Antibody Fv design against vaccinia virus glutaredoxin-1

The surface this antibody Fv covered on vaccinia virus glutaredoxin-1 was a mostly helical patch near the C-terminus, with neighbouring strands along one side. It mixed acidic side chains with methionine, phenylalanine and several isoleucines. All structures and outcomes here came from computational prediction, not measurement.

Target: MAEEFVQQRLANNKVTIFVKYTCPFCRNALDILNKFSFKRGAYEIVDIKEFKPENELRDYFEQITGGRTVPRIFFGKTSIGGYSDLLEIDNMDALGDILSSIGVLRTC

Starting Fv: VH: EVQLVQSGAEVKKPGESLKISCKGSGYDFTYGWIAWVRQMPGKGLEWMGMIKFGSGDIRYSPSFQGQVTISADKSITTAYLQWSSLKASDTAMYYCARLYYLLFGIELYWGQGTLVTVSS VL: DIVMTQTPLSSPVTLGQPASISCRSSQSINQNKILHTLSWLQQRPGQPPRLLIYKISNRFSGVPDRFSGSGAGTDFTLKISRVEAEDVGVYYCMQDVPGTLTFGGGTKVEIK

Numbering is sequential along each chain. Initially, heavy-chain CDR-H1 and CDR-H2 met the target around Met92, Asp93 and Asp97, while CDR-H3 reached target Phe75, Ile98 and Ile102. The light chain covered target Asp85, Glu88, Ile89 and Met92. Each variant was built on and compared with the baseline, the best design up to that point.

1. Heavy-chain Leu102→Val and Phe104→Ser with light-chain Pro98→Trp were predicted to impair binding. The CDR-L3 tryptophan added target Ile89 to proline's contacts with Glu88 and Met92, but the small serine in CDR-H3 lost target Thr78. Hydrogen bonds to the target backbone at Met92 and Asp97 also disappeared, and these losses may have outweighed the added packing.

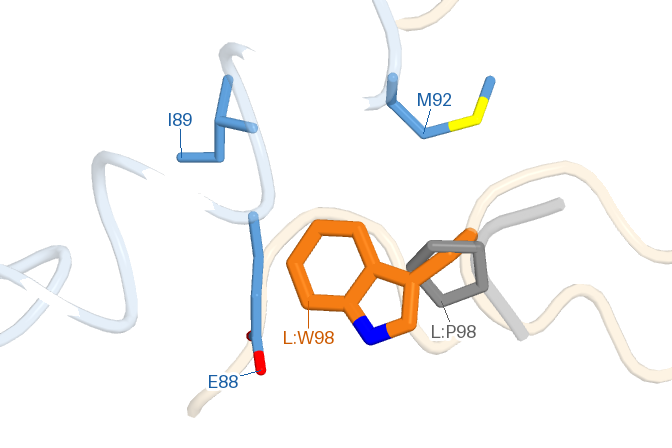
Light-chain Pro98→Trp is shown with the old side chain gray, the new one orange, and target Glu88, Ile89 and Met92 blue. Each close-up shows one of several predicted models, with close polar atoms joined by dashes; only those that persist from model to model count as bonds in the text.

2. Heavy-chain Ser55→Gln, Tyr100→Asn and Phe104→Tyr left the ranking about level. In CDR-H2, glutamine replaced serine's hydrogen bond to target Asp93 with packing. In CDR-H3, asparagine gave up tyrosine's packing and backbone hydrogen bond at target Asp97, and the new tyrosine lost target Thr78, suggesting that those contacts were dispensable or compensated.

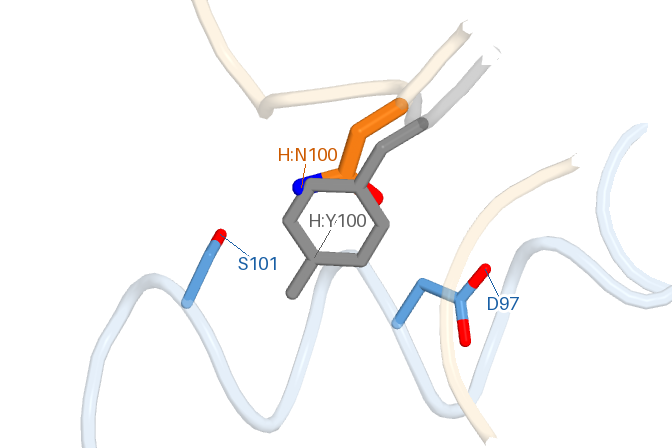
Heavy-chain Tyr100→Asn is shown beside target Asp97 and Ser101.

3. Pairing heavy-chain Tyr100→Asn with light-chain Pro98→Val made little difference to predicted binding. Asparagine again only grazed target Asp97. Valine, compact and nonpolar like proline, preserved the packing against target Glu88 and Met92.

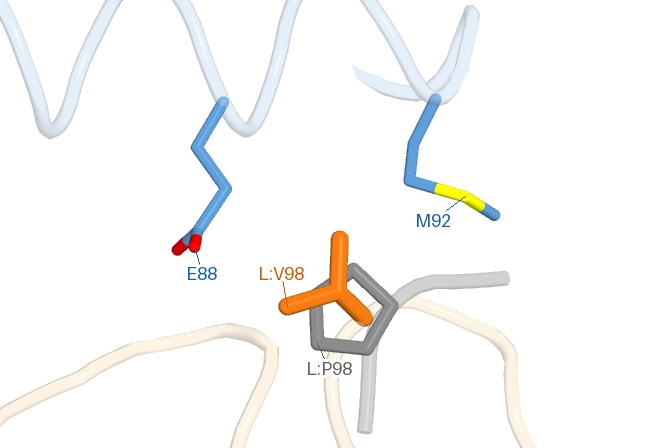
Light-chain Pro98→Val appears with target Glu88 and Met92.

4. The variant with heavy-chain Thr30→Lys and Tyr101→Trp plus light-chain Pro98→His ranked alongside the baseline. Lysine in CDR-H1 hardly reached target Asp97, like the threonine before it, so its charge found no salt bridge. Tryptophan in CDR-H3 kept target Ala94 but lost Met92, while histidine kept target Met92 but lost Glu88.

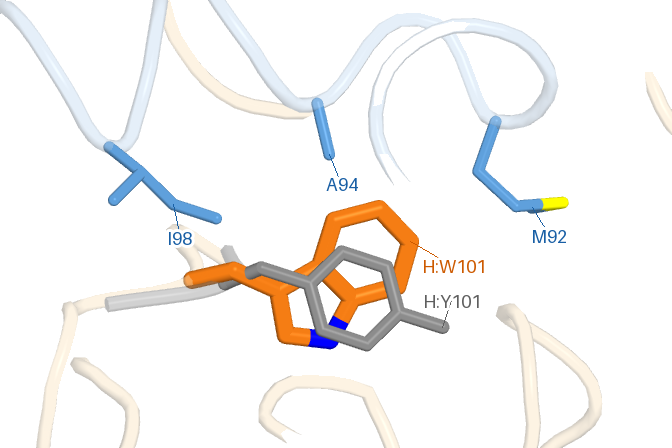
Heavy-chain Tyr101→Trp is drawn with target Met92, Ala94 and Ile98.

5. With heavy-chain Tyr101→Val and Leu103→Ile and light-chain Lys33→Ala, the Fv was predicted to bind more weakly. Valine traded target Met92 for Ile98, and isoleucine traded target Phe75 for Thr78. Alanine removed the CDR-L1 salt bridge to target Asp85. Either the lost charge pair or a poorer fit of β-branched side chains in CDR-H3 could have been responsible.

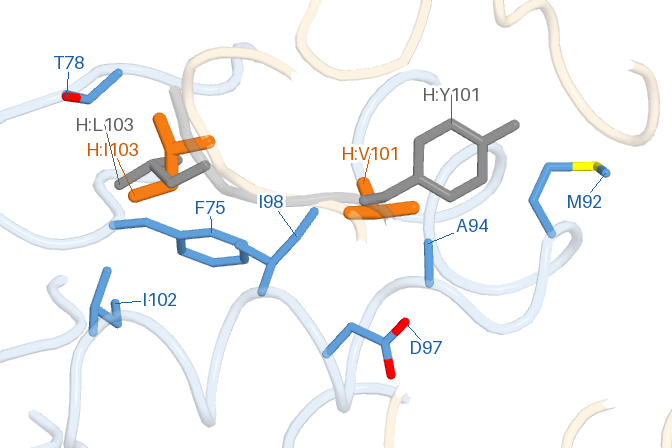
Heavy-chain Leu103→Ile and Tyr101→Val appear among target Phe75, Thr78, Met92, Ala94, Ile98 and Ile102.

6. Heavy-chain Tyr31→Asp, Trp33→Tyr and Tyr100→His produced no clear change in rank. Aspartate lost the packing against target Gly96, Asp97 and Ser100 and put a like charge near Asp97. The new CDR-H1 tyrosine reproduced tryptophan's packing and backbone hydrogen bond at target Met92, and histidine still rested against target Asp97. The contacts did not explain why the aspartate was tolerated.

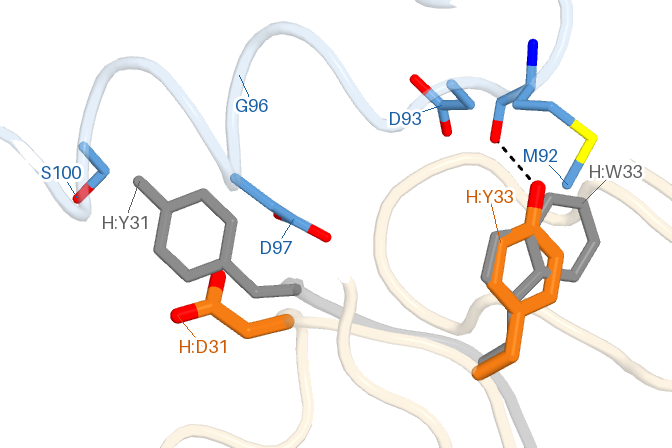
Heavy-chain Tyr31→Asp and Trp33→Tyr are shown with target Met92, Gly96, Asp97 and Ser100.

7. Heavy-chain Lys52→Asn and Tyr101→Met were predicted to impair binding severely. The CDR-H2 lysine had formed salt bridges with target Asp93 and Asp97 and a hydrogen bond to the Asp93 backbone; neutral asparagine merely packed against Asp93. Methionine retained tyrosine's contacts with target Met92 and Ala94, making the lost charge the likelier cause, although neither substitution was tested alone.

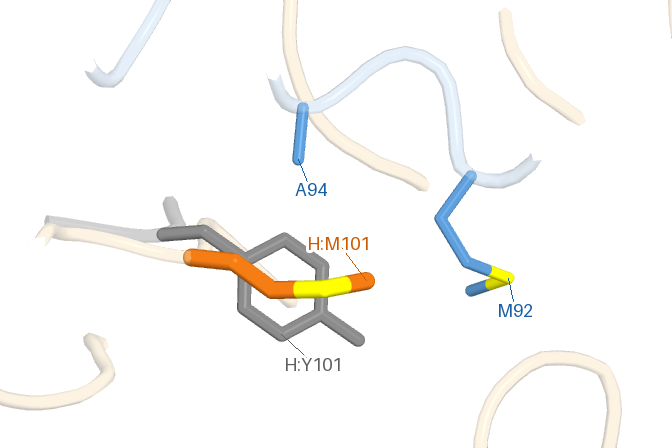
Heavy-chain Tyr101→Met appears beside target Met92 and Ala94.

8. Combining heavy-chain Trp33→Leu and Tyr101→Phe with light-chain Pro98→His gave a variant that ranked lower. Leucine, lacking a side-chain donor, lost the hydrogen bond and most of the packing at target Met92. Phenylalanine kept tyrosine's contacts and histidine gained a hydrogen bond to target Glu88, so the smaller leucine was a plausible cause. Heavy-chain Lys52 also lost its salt bridge to target Asp93.

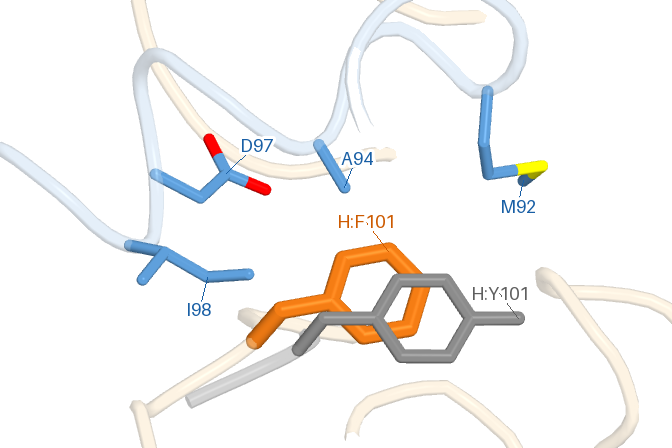
Heavy-chain Tyr101→Phe is drawn with target Met92, Ala94, Asp97 and Ile98.

9. Heavy-chain Ser55→His and Tyr101→Arg yielded an Fv predicted to bind more weakly. Histidine lost serine's hydrogen bond to target Asp93, and arginine only brushed target Met92 and Ala94, where tyrosine had packed. A charged side chain probably suited that nonpolar spot poorly.

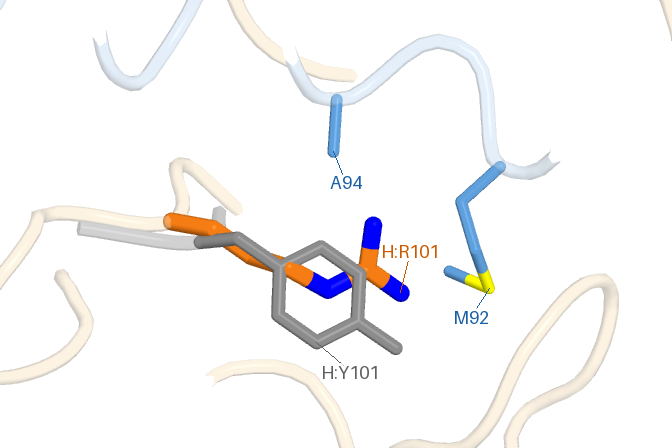
Heavy-chain Tyr101→Arg is shown near target Met92 and Ala94.

10. The variant carrying heavy-chain Tyr100→Asn and Leu103→Trp with light-chain Leu35→Ile ranked far lower. Tryptophan kept leucine's partners and added target Thr78, Ile80 and Ser101, while isoleucine added target Glu88 to Ile89 and Met92, so their own contacts did not explain the drop. Asparagine had been tolerated earlier. The bulky ring or altered branching may have shifted the fit, since heavy-chain Lys52 lost its salt bridge to target Asp93.

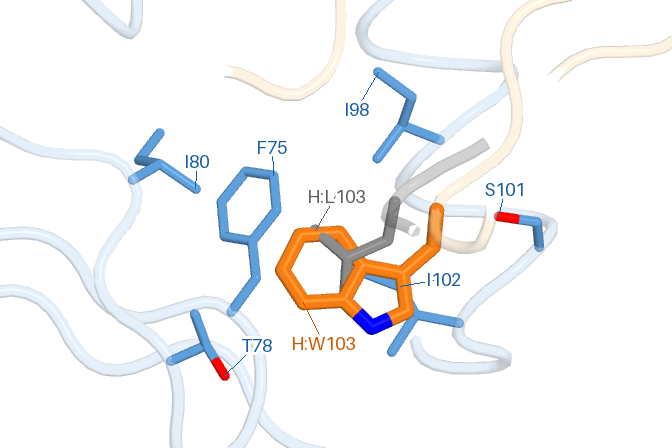
Heavy-chain Leu103→Trp appears among target Phe75, Thr78, Ile80, Ile98, Ser101 and Ile102.

11. Heavy-chain Tyr100→Ile with light-chain His36→Ser and Pro98→Gly left predicted binding essentially unchanged. Isoleucine lost target Asp97, serine lost the hydrogen bond to target Glu88, and glycine scarcely reached target Met92. The replaced side chains apparently mattered little, and the starting Fv remained the baseline.

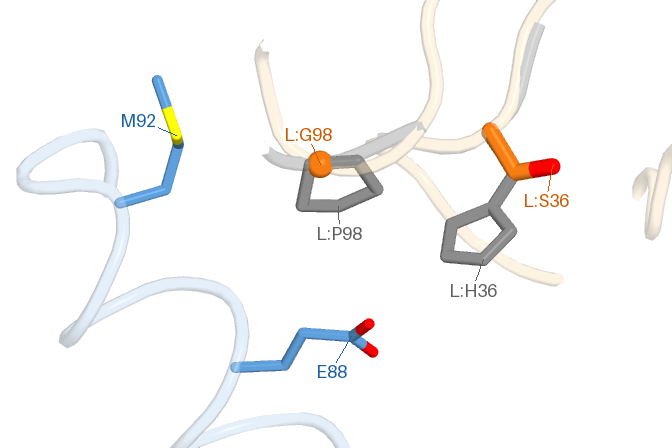
Light-chain Pro98→Gly and His36→Ser are drawn with target Glu88 and Met92.

12. Heavy-chain Phe53→Leu and Asp57→Asn were predicted to improve binding slightly. Neither side chain at position 53 held a steady target contact. The CDR-H2 aspartate had only grazed target Asn91 and, in most earlier variants, had sat near the like charge of target Asp93. Asparagine hydrogen-bonded to Asp93 instead, plausibly turning a potential repulsion into an attraction. Both substitutions were carried forward.

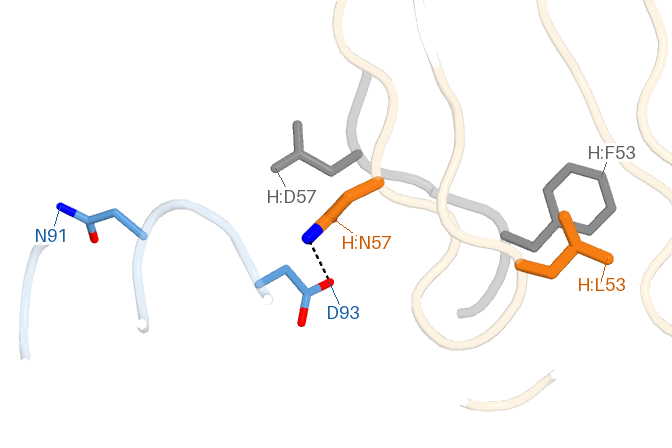
Heavy-chain Asp57→Asn and Phe53→Leu are shown with target Asn91 and Asp93.

13. With heavy-chain Trp33→Tyr and Phe104→Leu plus light-chain Ile29→Val, the Fv was predicted to bind more tightly. Tryptophan had only packed against target Met92 in the baseline; tyrosine also hydrogen-bonded to its backbone. Leucine kept the contact with target Thr78, and light-chain position 29 made no steady contact either way. The hydrogen bond may have helped, though the same tyrosine accompanied no net gain in variant 6. All three substitutions joined the baseline.

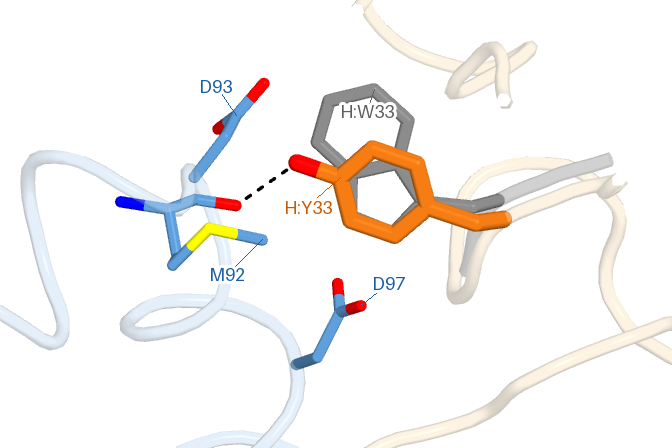
Heavy-chain Trp33→Tyr appears with target Met92, Asp93 and Asp97.

14. The variant with light-chain Asp96→Glu, Thr100→Ile and Leu101→His ranked slightly higher and became the baseline. None of these CDR-L3 positions steadily contacted the target before or after, so any effect was presumably indirect. Heavy-chain Arg59 regained a hydrogen bond to the target Asn91 backbone, while heavy-chain Tyr33 lost its packing against target Met92.

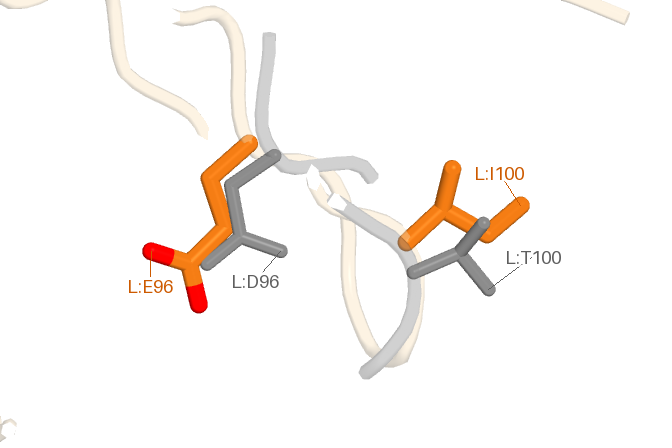
Light-chain Asp96→Glu and Thr100→Ile are shown with no target residue close enough to draw.

15. Heavy-chain Thr30→Asn with light-chain Gln31→Pro and His36→Gly had little effect on rank, and the baseline stood. The first two positions had little or no target contact to lose. Glycine removed the CDR-L1 hydrogen bond to target Glu88, again suggesting that this bond was dispensable.

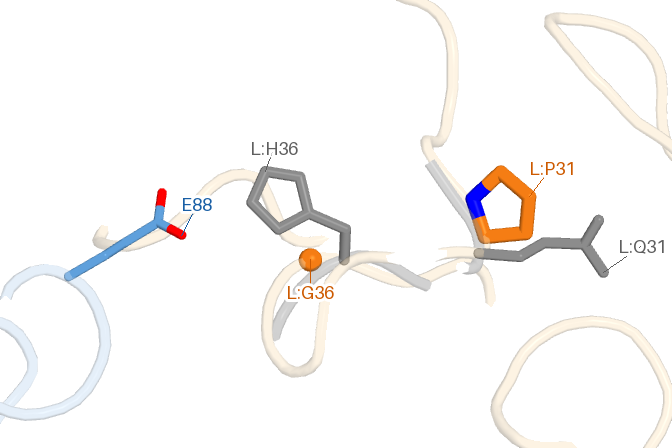
Light-chain His36→Gly and Gln31→Pro are drawn with target Glu88.

16. Heavy-chain Leu53→Phe with light-chain His36→Tyr and Pro98→Lys ranked about level and was not kept. Tyrosine preserved the hydrogen bond to target Glu88, while lysine gained a salt bridge there but lost target Met92, possibly an even trade. The restored phenylalanine made no steady contact, consistent with asparagine having mattered more in variant 12.

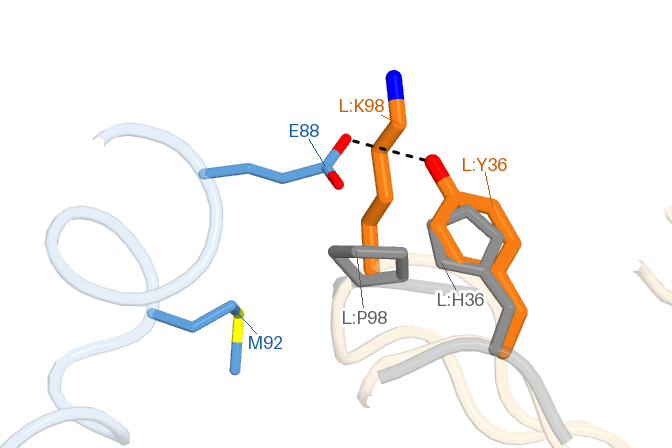
Light-chain Pro98→Lys and His36→Tyr appear beside target Glu88 and Met92.

Variant 14 was the best overall and ranked far higher than the start, with a confidently predicted interface. It carried heavy-chain Trp33→Tyr, Phe53→Leu, Asp57→Asn and Phe104→Leu, and light-chain Ile29→Val, Asp96→Glu, Thr100→Ile and Leu101→His.

Final Fv: VH: EVQLVQSGAEVKKPGESLKISCKGSGYDFTYGYIAWVRQMPGKGLEWMGMIKLGSGNIRYSPSFQGQVTISADKSITTAYLQWSSLKASDTAMYYCARLYYLLLGIELYWGQGTLVTVSS VL: DIVMTQTPLSSPVTLGQPASISCRSSQSVNQNKILHTLSWLQQRPGQPPRLLIYKISNRFSGVPDRFSGSGAGTDFTLKISRVEAEDVGVYYCMQEVPGIHTFGGGTKVEIK

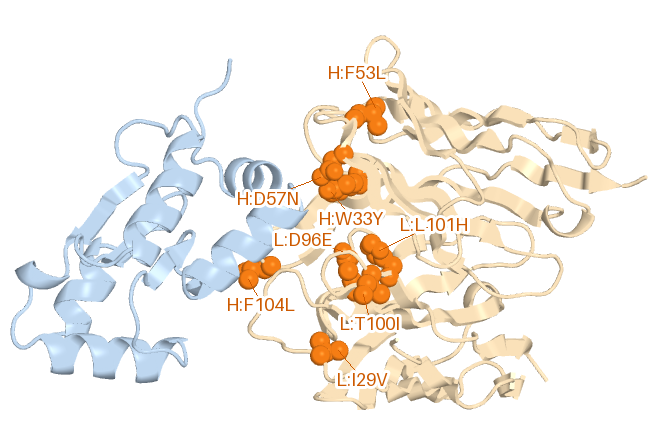
The whole final complex is shown with the target pale blue, the Fv pale orange and the side chains that differ from the start as orange spheres.

Because substitutions came in groups, the preferences at single positions were inferences. Around target Asp93 and Asp97, the predictions favored a positive charge at heavy-chain 52 and neutral polar neighbours at 55 and 57. Around target Met92 and Ala94, they favored aromatics able to donate a hydrogen bond at heavy-chain 33 and 101. Leucine suited both heavy-chain 103, against target Phe75, Ile98 and Ile102, and light-chain 35, against target Ile89 and Met92, while light-chain Lys33 complemented target Asp85. Heavy-chain 100 and light-chain 36 and 98 were more forgiving. The predictions disfavored variants that removed either salt-bridging lysine, put nonaromatic residues at heavy-chain 33 or 101, or added bulk or β-branching at heavy-chain 103.